# Nanobody mutations against a Brassicaceae DC1 domain-containing protein

The target is a DC1 domain-containing protein from Brassicaceae.

Target sequence: MRDEVRSIPSQTSPPVDVECLNTHEHQLHLVPRLIDFTCNACGTQGNRNPYFCLPCNFMIHRECIDLPRVININRHDHLISYTPRLGHGEWKCRVFRKKVEGFYGAYSCSKCATFAVHARCATRTGVWDMVEREGTPEEEEIVP

Starting nanobody, numbered sequentially: EVQLVESGGGLVQAGGSLRLSCVASGITIEDHMLAWYRQPPGNERDWVATIYLEKTGYADSVKGRFTVSRDNAKNTLYLQMNSLEPEDTATYYCWDNRHRIWGQGTLVTVSS

Here is the predicted structure of the unmutated complex.
């Protein structure tokens, strides 16, 4: 292929299978179509080429494959971690003050039960310092 | 097989420059979150710089002196290091977040 990786000869499309350990535990498959969807990883709309996990009915943007697992942001004193589902509750994003839907992925804090931030808000330039802090959130406290 | 291979390290005098390369094989690194880390002798591995899509970030100790970049055509991540100081002496590693893999490292020694 032109400037593609010299792996499996995939003739006409980008990589169709990816593993995404940061956002989903199963393999994802490319759906190379114009279809409207809500991204399970970040909760925002998409309109084309989702990556799909059939057993889980889980669709994400290509851009959400590499969402970091554990980060520090300038809006919170503890490390926050990606969770694929916040669950029941009223969640308000601490960056943009808009509702965070509990059925989609977001960043939460194990020390602060009501803290939530949209995945796209938490990873913005000027909010996130661009460091993946891989580790256990409960053990990596910023304060003594 | 997926590999990251760093090169471009060496001995340089303080104030000098080096350009490190990290060539990926077995994968295309376009759009990946990629980073440089460094491990000074006898110390922990410290974050240096990240590139993710169009965004870059740098550790405070290297801002204004180091530049991370990517050449998708060559499947290569770069670190341009200017105004080097003895404190920059370390083994430099590249990291691909998607595959959770490190390169083998390239040694940079900055002499006074």
């Amino acid at each position: 292929m032109r400037d593609e990786v010299r792996s499996i000869p995939s003739q006409t499309s980008p990589p169709v299978d990816v593993e995404c350990l940061n956002t989903h535990e199963h393999q994802l498959h490319l759906v190379p179509r114009l279809i409207d969807f809500t991204c399970n990883a970040c909760g925002t709309q998409g309109n084309r080429n989702p990556y799909f996990c059939l057993p889980c009915n889980f669709m994400i943007h290509r851009e959400c494959i590499d969402l970091p697992r554990v980060i520090n942001i300038n809006r919170h004193d503890h490390l926050i971690s990606y969770t694929p589902r916040l669950g029941h509750g009223e969640w308000k994003c601490r960056v943009f003050r808009k509702k965070v839907e509990g059925f989609y992925g977001a960043y939460s804090c194990s020390k602060c039960a009501t803290f939530a931030v949209h995945a796209r808000c938490a990873t913005r330039t000027g909010v996130w310092d661009m460091v993946e802090r891989e580790g256990t959130p409960e053990e990596e406290e910023i304060v003594p | 097989e997926v590999q990251l291979v760093e090169s471009g390290g060496g001995l340089v005098q303080a104030g000098g420059s080096l350009r490190l390369s990290c060539v990926a094989s077995g994968i295309t690194i376009e759009d990946h979150m990629l980073a440089w880390y460094r491990q000074p002798p006898g110390n922990e591995r410290d974050w240096v710089a990240t590139i993710y899509l169009e965004k870059t970030g740098y550790a405070d100790s290297v801002k204004g002196r180091f530049t991370v970049s990517r050449d998708n055509a060559k499947n290569t991540l770069y670190l341009q290091m200017n105004s080097l100081e003895p404190e920059d002496t370390a083994t430099y590693y590249c990291w691909d977040n998607r595959h959770r893999i490190w390169g083998q490292g390239t040694l940079v020694t900055v002499s006074s």

All structures and binding outcomes described here are computed predictions, not measurements.

## L53A and G57S

The L53A/G57S mutant ranks far worse than its parent, the starting nanobody. In the parent's CDR2, Leu53 rests against target Glu63 and Gly57 grazes target Met130. Alanine shortens the first side chain and serine restricts a flexible backbone, but the mutant cannot be placed reliably, so the cause is unresolved.

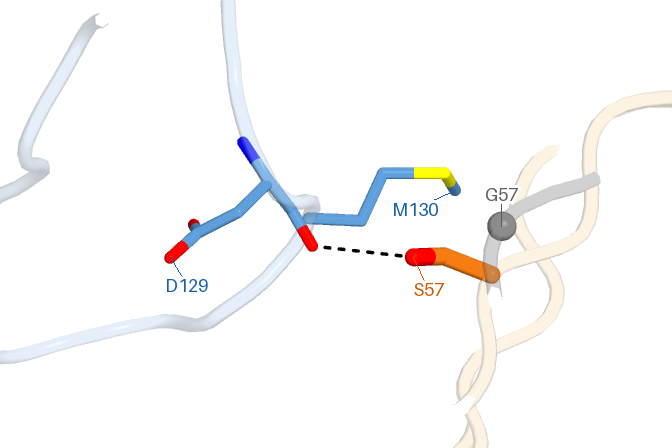
G57S near target Asp129 and Met130, with the old side chain gray, the new one orange and target residues blue. Dashes in these pictures mark polar contacts in a single prediction; some don't hold up in repeat predictions, and the text doesn't count them.

## G26F and D31F

With G26F and D31F in CDR1, predicted affinity increases greatly. Asp31 trades its salt bridge with target Arg62 for a phenyl ring against target Pro15, Tyr51, Arg62 and Ile65, while position 26 makes no steady contact before or after. The pose shifts, bringing framework Tyr37 and Arg45 onto target Pro137. Covering a largely nonpolar patch plausibly helps, although neither mutation is tested alone. This mutant becomes the parent.

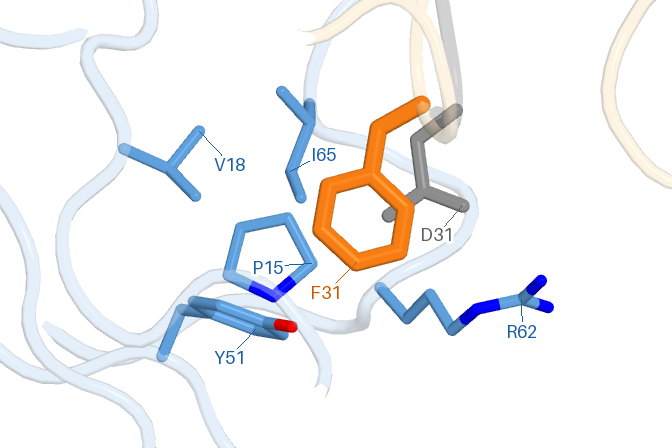
D31F with target Pro15, Val18, Tyr51, Arg62 and Ile65, the old binder overlaid on the new pose.

## L53N and G57Y

Combining L53N with G57Y scores far below the parent. Polar asparagine replaces a leucine lying against target Arg62 and Glu63, and a bulky ring replaces the glycine beside target Met130. Lost nonpolar contact or crowding could be responsible, but no dependable pose emerges.

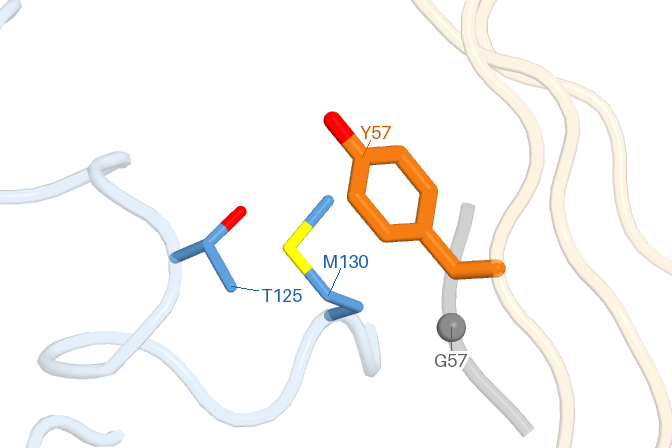
G57Y with target Thr125 and Met130.

## F31R and T56S

Predicted affinity is much lower for F31R with T56S, and the binding mode is uncertain. Thr56 in CDR2 only brushes target Met130, so the likelier cause is Arg31, which would bring positive charge to the nonpolar patch beside target Arg62.

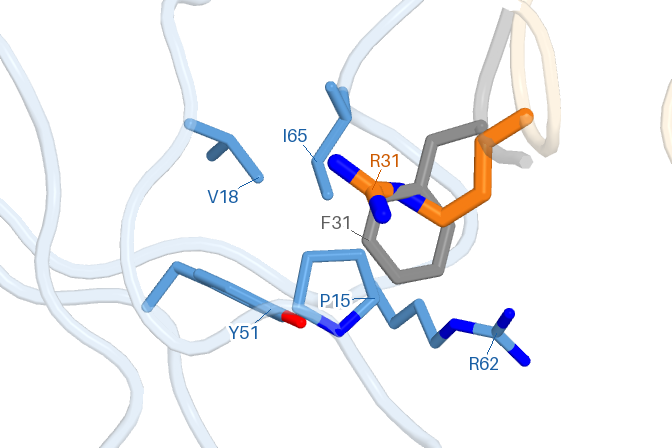
F31R with target Pro15, Val18, Tyr51, Arg62 and Ile65.

## Y52L and R100L

The modelled interface deteriorates sharply with Y52L and R100L. In the parent, Tyr52 in CDR2 hydrogen-bonds to the backbone of target Glu63 and Asp66, while Arg100 in CDR3 forms a salt bridge with target Glu132 and bonds to the Glu134 backbone. Leucine side chains can do neither. The nanobody adopts a different pose, with Leu52 against target Val31, Ile35, Phe52 and Met59, and Leu100 against target Thr38 and Tyr104.

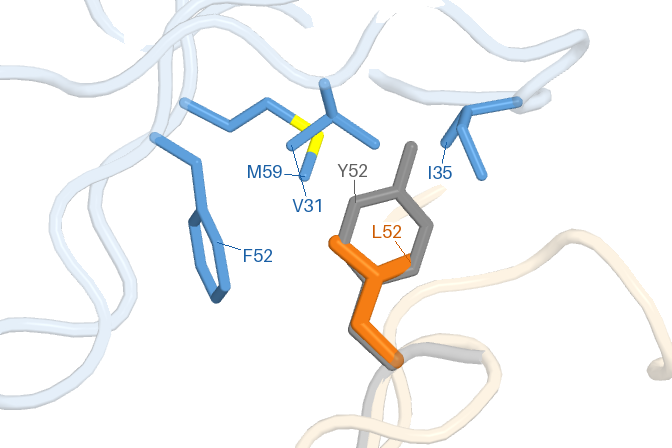
Y52L with target Val31, Ile35, Phe52 and Met59, the old binder overlaid on the new pose.

## K55R and G57N

The CDR2 mutant K55R/G57N ranks better than the parent. Arg55 keeps the lysine's hydrogen bond to the target Thr123 backbone and its contact with target Met130, and adds a bond to target Thr125. Asn57 lies against Met130 more fully than glycine and bonds to the target Asp129 backbone. Both offer extra hydrogen-bonding groups to this target loop, which may explain the gain. The pair is carried forward in the new parent.

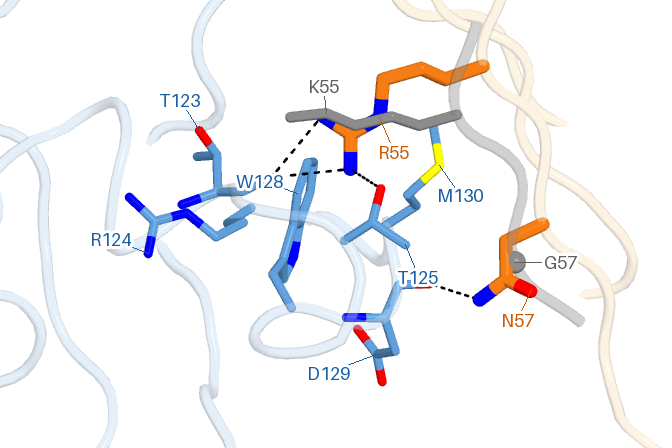
K55R and G57N with target Thr123, Arg124, Thr125, Trp128, Asp129 and Met130.

## M33P and R55F

M33P with R55F ranks far worse and yields no reliable pose. Met33 in CDR1 contacts target Pro68 and Trp128, and its backbone hydrogen-bonds to target Asp66. Proline lacks a backbone NH, and phenylalanine cannot reproduce the bonds from Arg55 to target Thr123 and Thr125, so either loss could matter.

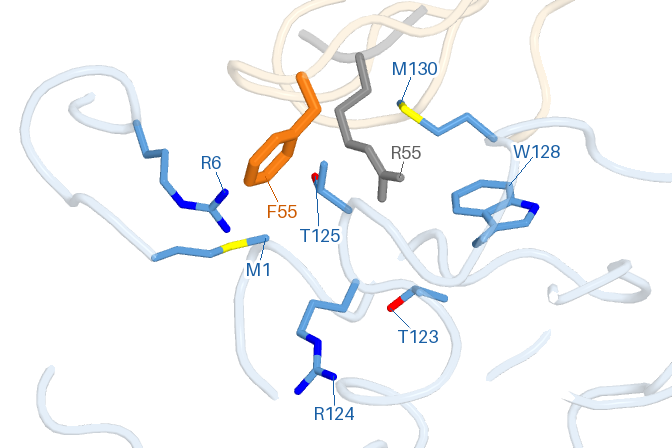
R55F with target residues including Thr123, Thr125, Trp128 and Met130.

## F31D and R98K

Predicted affinity decreases steeply with F31D and R98K. Phe31, which in this parent touches target Val16, Tyr51 and Ile65, gives way to an aspartate against target Pro15 and Ile65. In CDR3, Lys98 keeps the arginine's contact with target Asp66 but leaves target Cys20 for Glu19. Despite new hydrogen bonds there, the nanobody loses the Glu54 salt bridge to target Arg62 and the Trp47 backbone bond to target Glu138.

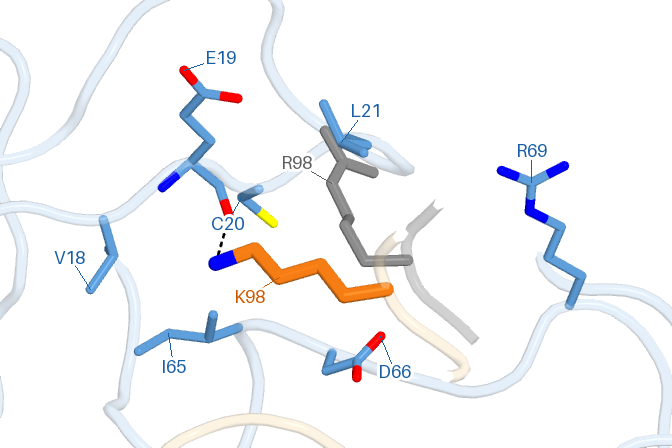
R98K with target residues including Glu19, Cys20, Asp66 and Arg69.

## M33K and R55K

The M33K/R55K mutant scores far below the parent, with no trustworthy placement. Lys55 bonded to target Thr123 in earlier parents, so suspicion falls mainly on Lys33, which would put a charge where methionine meets nonpolar target Pro68 and Trp128.

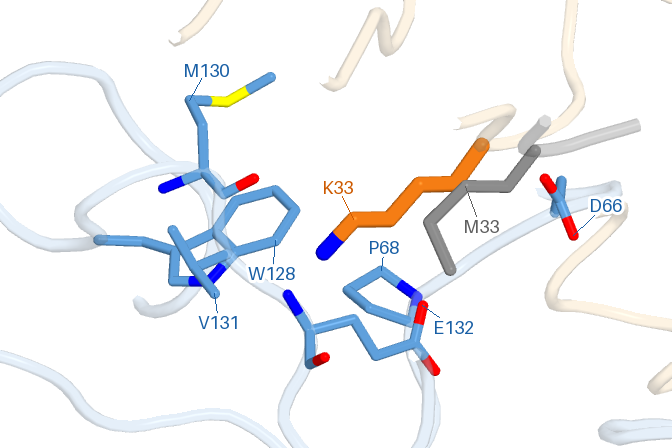
M33K with target Asp66, Pro68, Trp128, Met130, Val131 and Glu132.

## E30I and R55T

For E30I with R55T, predicted affinity is far lower and the pose is unresolved. Glu30 in CDR1 has no steady target contact in the parent. Threonine is probably too short to reach target Thr123 and Thr125 as Arg55 does, though an effect of Ile30 cannot be excluded.

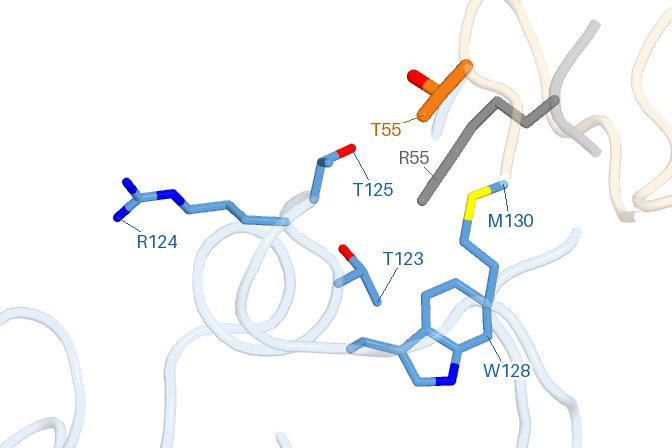
R55T with target Thr123, Arg124, Thr125, Trp128 and Met130.

## N57Y and R98H

Introducing N57Y and R98H gives a far worse rank and no convincing pose. Tyrosine replaces the small amide bonded to target Asp129, and shorter, mostly neutral histidine replaces the arginine against target Cys20 and Asp66. Both Tyr57 mutants lack a reliable pose, but each carries a second mutation.

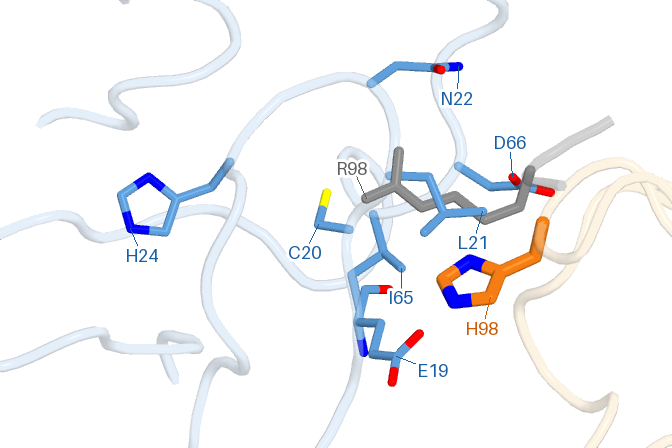
R98H with target residues including Glu19, Cys20, Ile65 and Asp66.

## F31I and L53Y

The F31I/L53Y mutant scores below the parent. Ile31 retains target Ile65 but exchanges target Val16 and Tyr51 for Pro15 and Val18. Tyr53 preserves the leucine's contacts with target Arg62 and Glu63 and adds a bond to the Arg62 backbone. However, neighboring Tyr52 loses its bonds to the backbone of target Ile65 and Asp66, which may outweigh that addition.

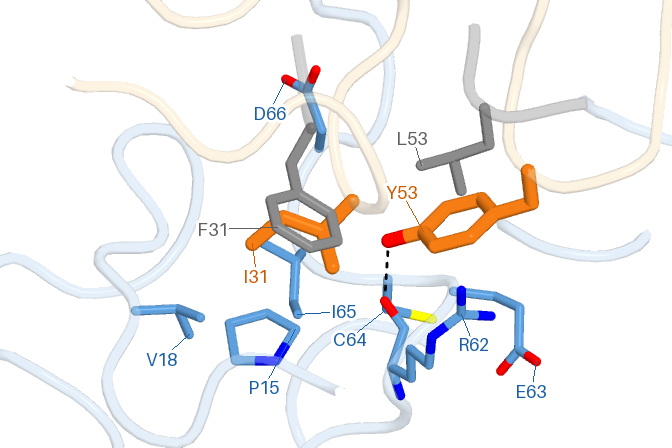
F31I and L53Y with target residues including Pro15, Val18, Arg62, Glu63 and Ile65.

## Y52F and W95R

With Y52F and W95R, the modelled interface deteriorates greatly. Phe52 still touches target Asp66 but, lacking the hydroxyl, makes none of the tyrosine's bonds to the backbone of target Glu63, Ile65 and Asp66. In CDR3, Arg95 gains a salt bridge to target Glu134 in place of the tryptophan's contact with target Thr136. Framework contacts with target residues 136–138 also thin out, and the new ion pair apparently cannot compensate.

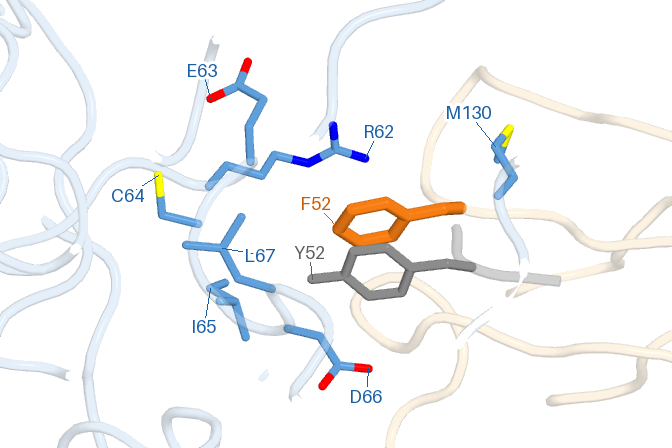
Y52F with target residues including Glu63, Ile65 and Asp66.

## F31P and N97Y

F31P together with N97Y lowers predicted affinity substantially. Pro31 touches target Pro15 and Ile65 but loses Val16 and Tyr51. In CDR3, Tyr97 stays against target Glu132 without the asparagine's hydrogen bond to target Asp66. Either loss may contribute, as may proline's constraint on CDR1.

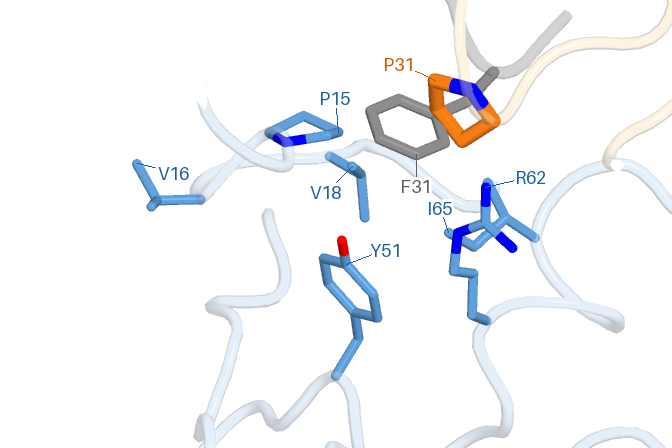
F31P with target Pro15, Val16, Val18, Tyr51, Arg62 and Ile65.

## F31D and L34M

The F31D/L34M mutant ranks about level with the parent, which is retained. Asp31 gives up the ring's contacts but restores the salt bridge to target Arg62, and Arg98 gains one to target Asp66. Position 34 in CDR1 has no steady target contact with either side chain. Phe31 thus appears replaceable here, which points to Lys98 as the likelier liability in F31D/R98K, unless Met34 compensates indirectly.

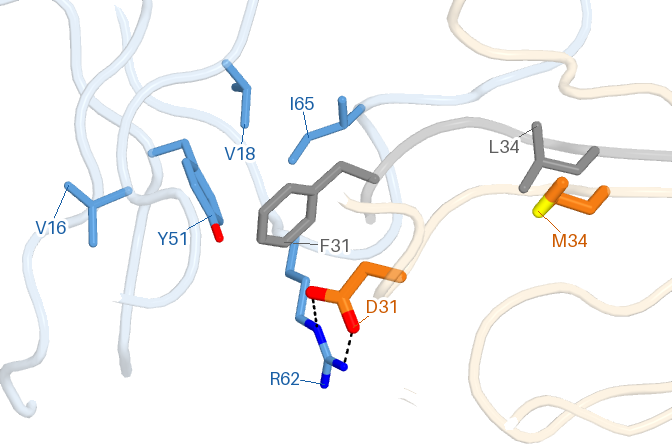
F31D and L34M with target Val16, Val18, Tyr51, Arg62 and Ile65.

## F31I and N57H

Predicted affinity is far lower with F31I and N57H. Ile31 again contacts target Pro15, Val18 and Ile65, while His57 keeps the asparagine's interactions with target Asp129 and Met130. Framework Arg45 loses target Pro137, and Trp47 loses its bond to target Glu138. The contacts at the mutated sites do not explain so large a decline.

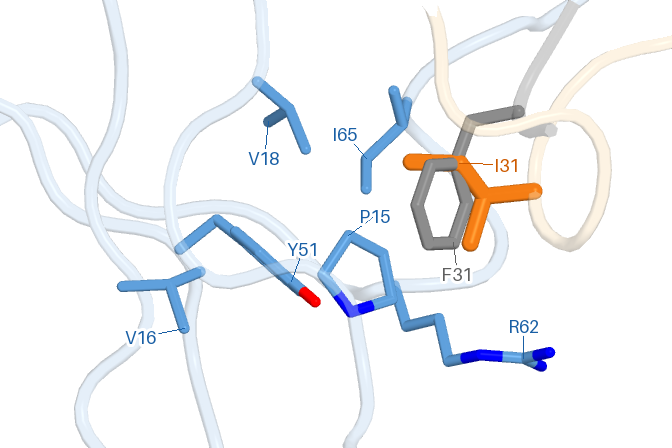
F31I with target Pro15, Val16, Val18, Tyr51, Arg62 and Ile65.

## The final design and the target's preferences

The best design carries G26F, D31F, K55R and G57N. It ranks far better than the starting nanobody, and its interface is predicted with confidence.

Final sequence: EVQLVESGGGLVQAGGSLRLSCVASFITIEFHMLAWYRQPPGNERDWVATIYLERTNYADSVKGRFTVSRDNAKNTLYLQMNSLEPEDTATYYCWDNRHRIWGQGTLVTVSS

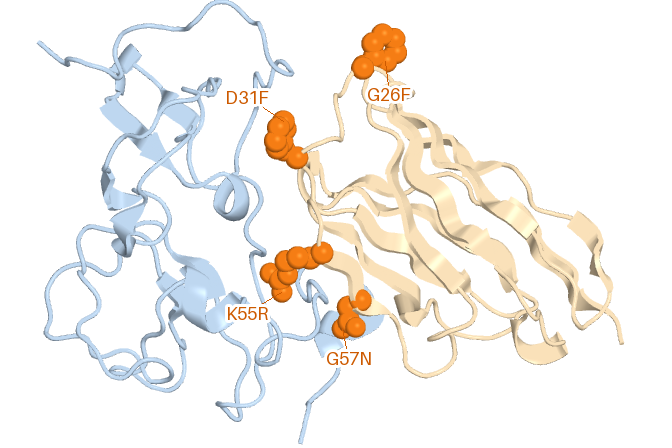
The final complex, with the target pale blue, the binder pale orange and side chains that differ from the start as orange spheres.

Because every mutant carries paired changes, preferences at single positions are inferences. Around target residues 62–68, the predictions favor Tyr52 with its hydroxyl available to the backbone, nonpolar Leu53, an uncharged Met33 with its backbone NH, and Asn97 and Arg98 beside target Asp66. Position 31 accommodates phenylalanine on the nonpolar patch or, in some contexts, aspartate paired with target Arg62.

Along target residues 123–130, the predictions favor a long hydrogen-bond donor at 55 and a compact amide at 57, with Thr50 bonding to the target Met130 backbone. Further along, Arg100 pairs with target Glu132, while Tyr37, Arg45, Trp47, Trp95 and Trp102 cover target residues 136–138.

The predictions disfavor designs that remove hydrogen-bonding groups at 52, 55 or 100, place rings at 57, replace Met33 or Arg98, or put arginine, proline or isoleucine at 31. A new local bond is a poor guide when established contacts are lost elsewhere.